# Shaping a minibinder against an SseB N-terminal domain-containing protein

The target is an SseB protein N-terminal domain-containing protein: MGEFRRSEVRVPVEDDSVVSVEAGGIRWLFAFTDDAALARFAEARGETLDERVLVYGAWLLDRVIPRVGGPVGIAVDAGSATGMALPPAAGIVPDSAVAVAVPVAVEGTGVRGAGA

The starting design is a 67-residue minibinder: SKEEADRAARAFLDQFVKFRRARDRLERGGGDDGDGEDEWRLLKAKYAELMRLSQIFIYYLFKYASQ

Nothing here was measured: every structure and every effect on binding is a computed prediction.

## Position 58 and the aromatics of helix 1

The first variant carries R21E and I58M. Between it and the starting design, the better predicted binder is neither. Binder position 21, in helix 1, makes no lasting contact with either charge. In helix 2, M58 covers the same target patch as I58 (A75, A78, G83, M84 and A85), so a flexible hydrophobic side chain of similar size seems acceptable. The starting sequence remains the working design.

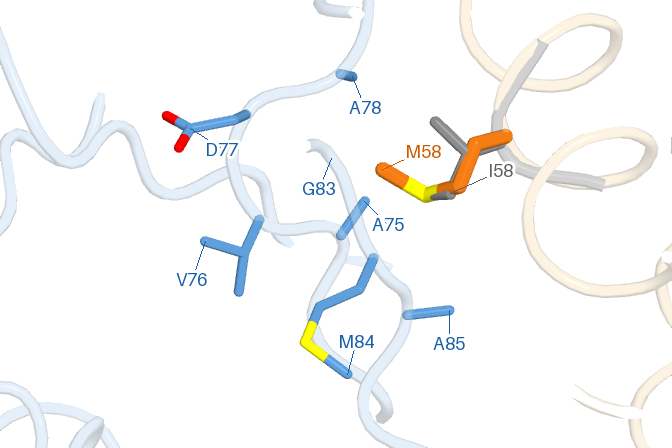
I58M near target A75, A78, M84 and A85, with the old side chain gray, the new one orange and target residues blue. Here and below, any dashes link polar atoms that lie close in one sampled model; some don't hold up in repeat predictions, and the text doesn't count them.

With F12Y and Y47E, the predicted result against the working design is better binding. Y12 rests on target A85 and P87 just as F12 does, and position 47, in helix 2, stays clear of the target. The binder's S54 even loses its hydrogen bond to the backbone of target A85, so the contacts do not explain the gain. Both mutations enter the working design.

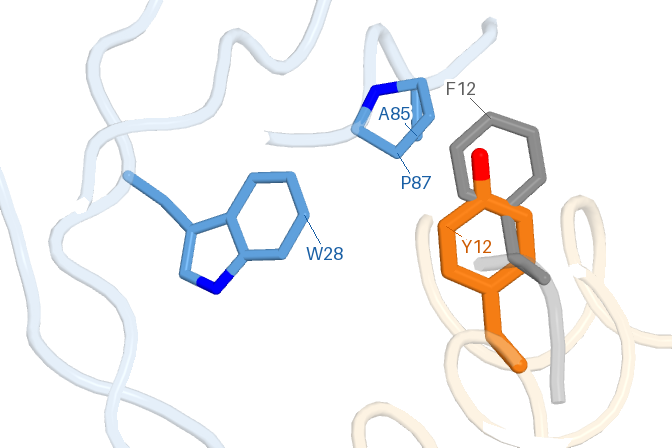
F12Y beside target W28, A85 and P87.

For I58F with A65Q, the model estimates greatly diminished binding. F58 keeps the isoleucine's partners. Near the end of helix 2, A65 nestles against target F30 and F41 and hydrogen-bonds through its backbone to target R45, whereas Q65 only grazes this area. The binder's L61 also loses target W28. The larger side chains may prop the helix away from the surface, and neither is kept.

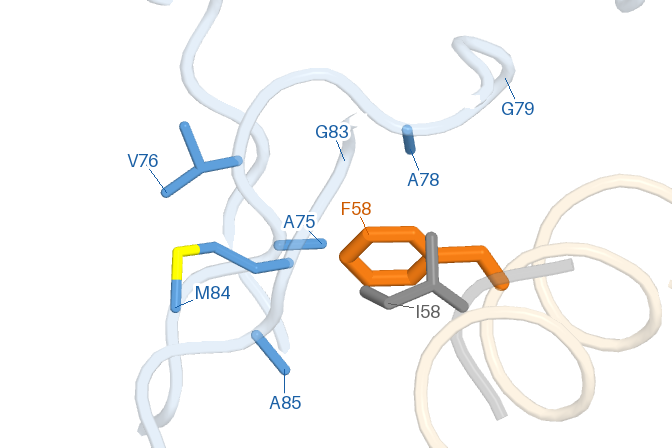
I58F among target A75, A78, M84 and A85.

Under F16W, the interface is expected to become neither stronger nor weaker. In helix 1, F16 lies on target loop residues P87, A89, I92 and V100. Tryptophan adds target V102, but the binder's R20 loses a hydrogen bond to the backbone of target A90. The two changes may cancel, and F16 stays.

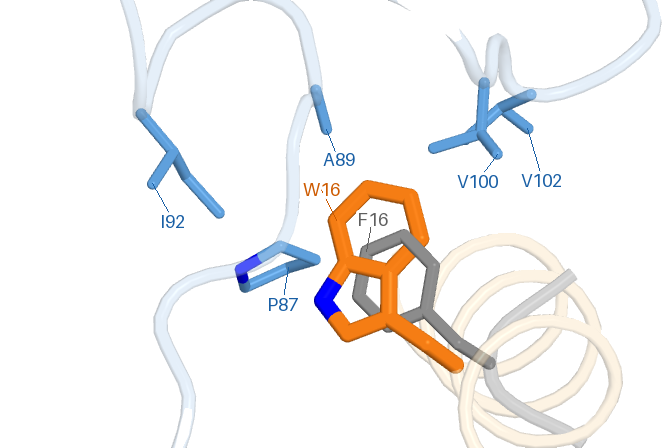
F16W with target P87, A89, I92, V100 and V102.

Introduced together, L13V and I58F are a large setback for predicted binding. L13 only skims the target, while V13 settles on target W28 and V100, and the binder's V17 gains target V102. F58 again keeps the same neighbors, but the binder's Q55 loses its hydrogen bond to the backbone of target G83. Both variants with F58 fare badly, suggesting that the ring is too bulky here. The working design is unchanged.

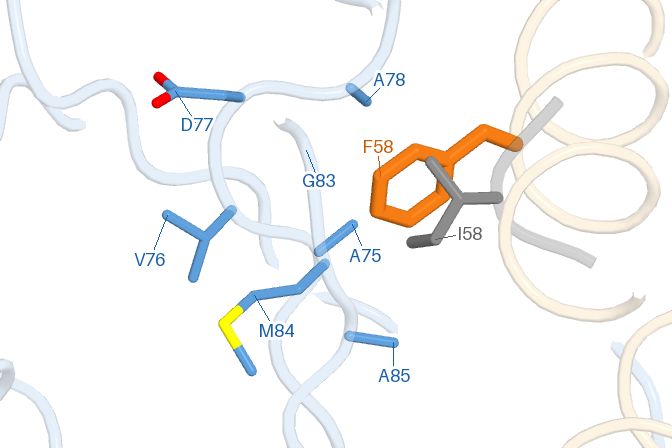
I58F beside target A75, A78, G83, M84 and A85.

## The C-terminal half of helix 2

The bottom line on Y12F, F62T and S66L is poorer predicted binding. F62 spans target F41, A78 and G79, but the smaller threonine reaches only F41, and the binder's A65 loses its bond to target R45. There are gains too: L66 extends from target A44 to F41 and R45, F12 adds target W28, and the binder's S54 recovers its backbone partner. Losing the ring at 62 plausibly outweighs these, though undoing F12Y may also matter. All three are dropped.

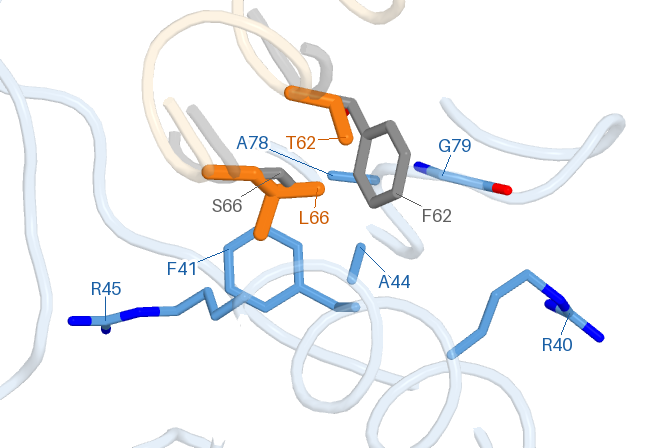
F62T and S66L with target F41, A44, R45, A78 and G79.

Of the working design and a variant with R23Y and I58W, the better predicted binder is the working design, by far. The variant cannot be placed on the target with confidence. R23, in helix 1, has no lasting contact to lose, so suspicion falls on tryptophan, which is even bulkier than phenylalanine.

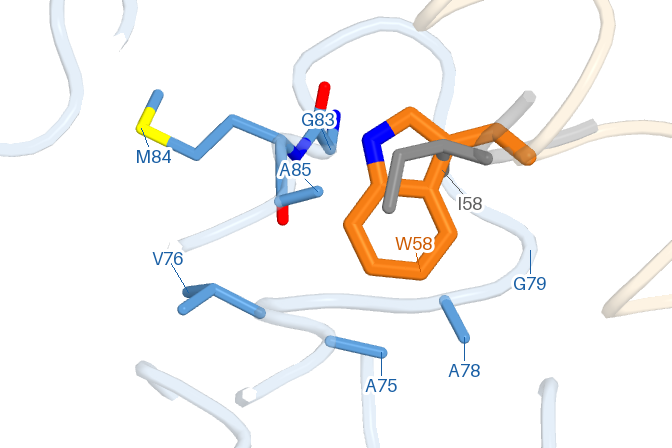
I58W near target A75, A78, M84 and A85.

Q55F with L61F compares far worse with the working design in the prediction. L61 fits against V21, W28 and F30 on the target's strands, and F61 adds target A23 and A75. F55 gives up the hydrogen bond to target G83 and merely brushes target A81. The lost bond or crowding at 61 could be responsible, so touching more residues need not mean fitting better. Neither mutation is kept.

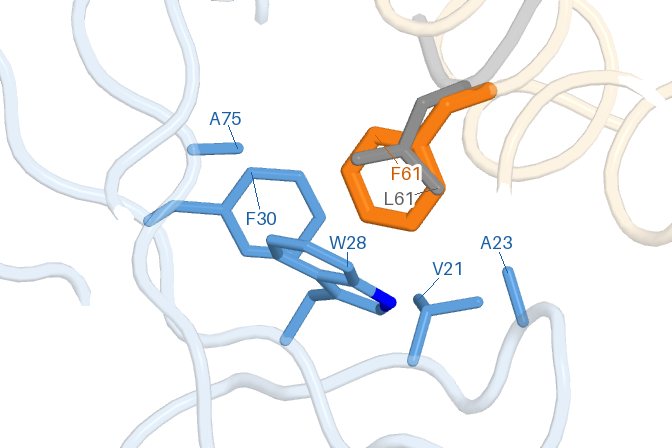
L61F among target V21, A23, W28, F30 and A75.

The model estimates that A9S, Q55N and L61K together sharply diminish binding, and it finds no reliable placement. Serine adds polarity where the binder's A9 meets target A23, and asparagine shortens the side chain that reaches target G83. Lysine brings a charge to the hydrophobic site of L61, probably the costliest change. The variant is discarded.

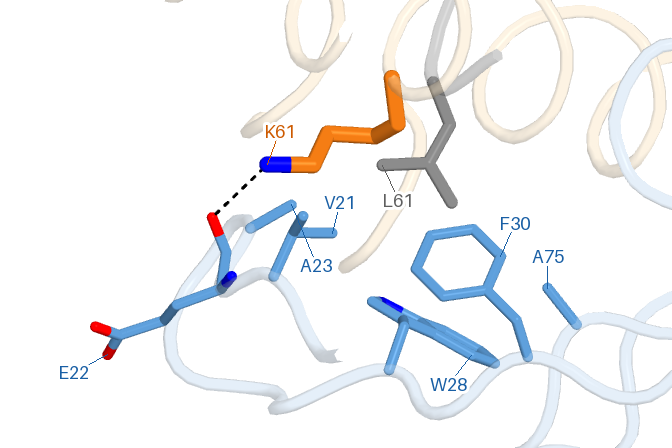
L61K near target V21, W28 and F30.

Under E27D and A65N, the modelled interface becomes much weaker. Position 27, in helix 1, has no stable contact in either form. N65 touches target V21, F30 and F41 and hydrogen-bonds to target R45, so the contacts alone do not explain the drop. Placing a larger, polar amide against those rings may be costly. The working design stands.

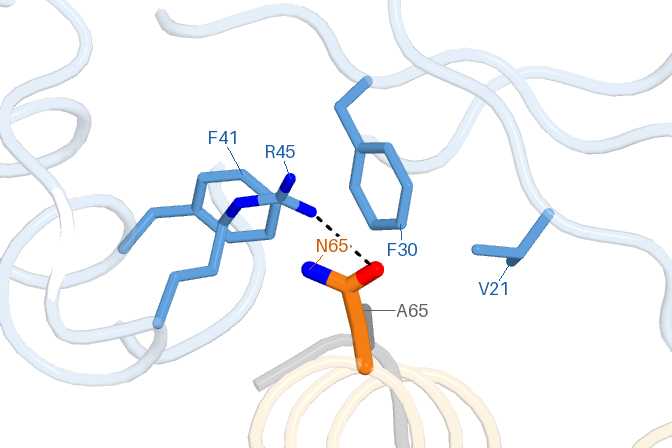
A65N with target V21, F30, F41 and R45.

Introduced into this binder, R21A with L61K is a major predicted setback, again with no dependable binding position. In the working design R21 only brushes target P103, so alanine removes little. This second result with K61 supports the inference that a charge is unwelcome against target V21, W28 and F30. Both mutations are dropped.

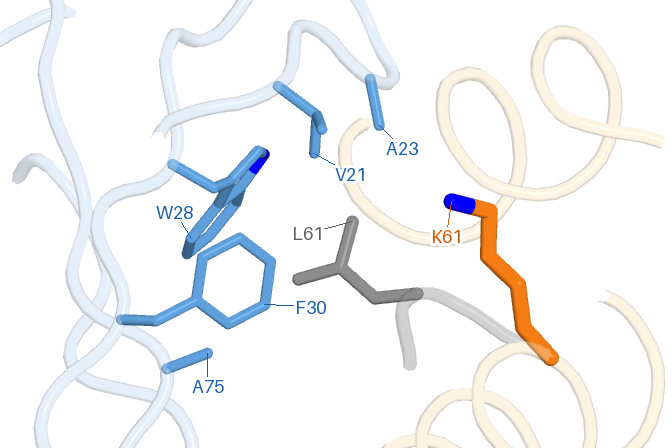
L61K, with the variant laid onto the earlier design's pose, near target V21, W28 and F30.

For F57I alone, the bottom line is far poorer predicted binding. F57 bridges target W28 and A85, while isoleucine holds only W28, and the binder's L61 slips off target V21. New contacts, from binder L13 to target I26 and from binder S54 to target A85, do not compensate. The flat ring's reach appears important, and F57 stays.

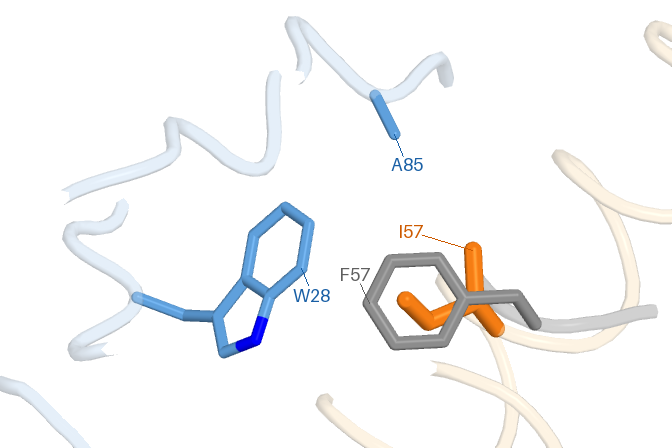
F57I beside target W28 and A85.

## The edges of the interface

Between the working design and a variant with D6S, A65G and S66T, the prediction favors neither. In helix 1, S6 keeps the hydrogen bond to the backbone of target G24, touches target A23 and removes a negative charge near target E22. G65 retains its backbone bond to target R45 but leaves target F30 and F41, while T66 extends from target A44 to F41 and R45. Gains and losses may balance, and nothing is carried forward.

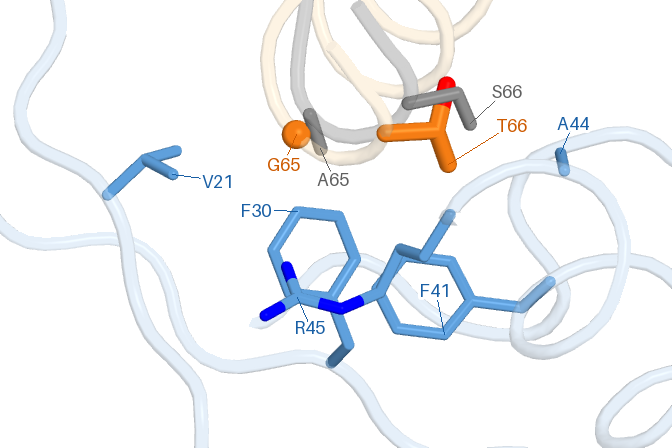
A65G and S66T with target F30, F41, A44 and R45.

With S54Q, the predicted result against the working design is better binding. S54, in helix 2, has no lasting contact in the working design. The longer glutamine lies against target M84 and hydrogen-bonds to the backbone of target A85. Its reach and polar tip seem well suited to a strand with an exposed backbone group. Q54 joins the working design.

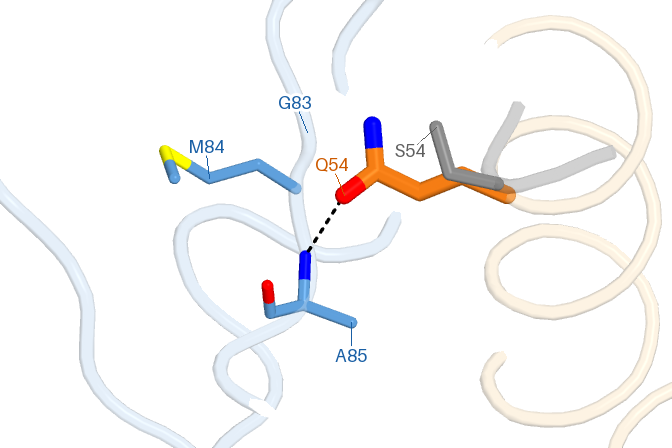
S54Q beside target G83, M84 and A85.

The model estimates that A65P greatly diminishes binding. Proline loses alanine's contacts with target F30 and F41 and only grazes target V21 and R45. The binder's F62 takes over the backbone bond to R45, and its S66 leaves target A44. Proline has no backbone NH and probably distorts the end of the helix, so A65 stays.

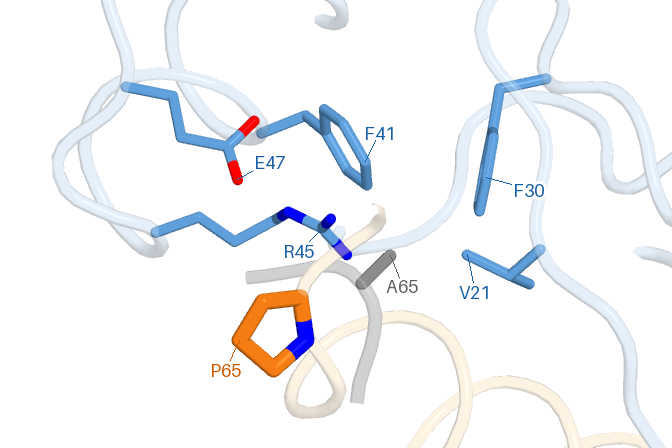
A65P near target V21, F30, F41 and R45.

Under R20S, R21F and S66T, the predicted interface becomes stronger. The two helix 1 arginines only skim the target, whereas S20 meets target V102 and F21 covers target V102 and P103. The binder's F16 and V17 also gain target V102, and its R23 reaches target A105. T66 adds target F41 to the serine's partners, A44 and R45. Replacing long, charged side chains may let this hydrophobic loop settle on helix 1, though no single mutation can take the credit. All three are kept.

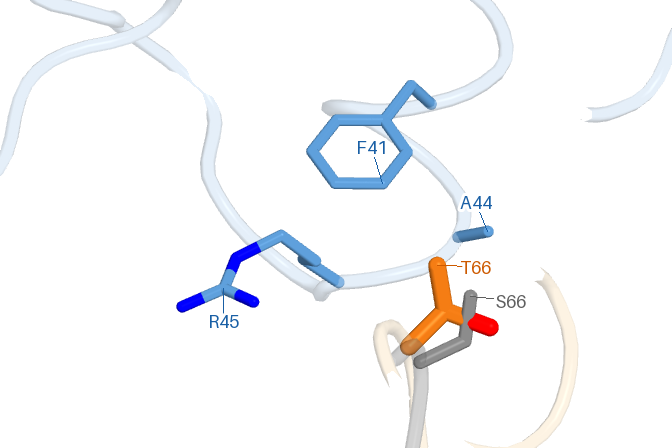
S66T with target F41, A44 and R45.

## What this target wants

The best design carries F12Y, R20S, R21F, Y47E, S54Q and S66T. It is predicted to bind far better than the start, with a confidently modelled interface.

Its sequence is: SKEEADRAARAYLDQFVKFSFARDRLERGGGDDGDGEDEWRLLKAKEAELMRLQQIFIYYLFKYATQ

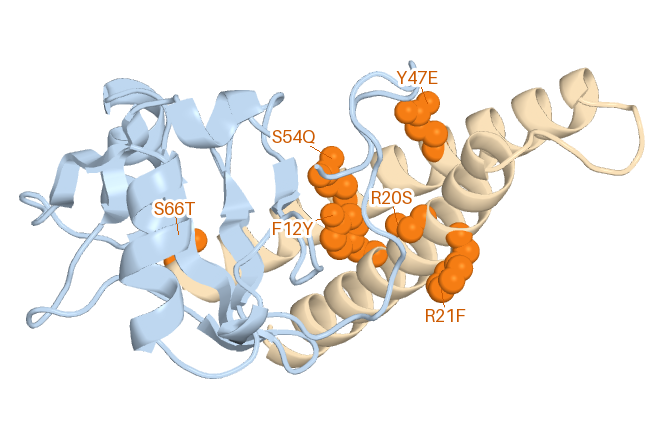
The final complex, with the target pale blue, the binder pale orange and side chains that differ from the start as orange spheres.

The predictions favor a closely fitted hydrophobic face on helix 2. They support an aromatic ring at 57 against target W28 and A85, a medium aliphatic side chain at 58, leucine at 61 against target V21, W28 and F30, phenylalanine at 62 and a small residue at 65. Beside this face, Q54 and Q55 suit the backbone of target A85 and G83, and T66 fits against the target's helix.

On helix 1, they favor aromatics at 12 and 16 over the loop around target P87, with S20 and F21 against target V102 and P103.

They disfavor proline at 65 and isoleucine at 57. From variants with several mutations, and so less certainly, they also argue against rings at 58, a charge or ring at 61, a small residue at 62 and amides at 65.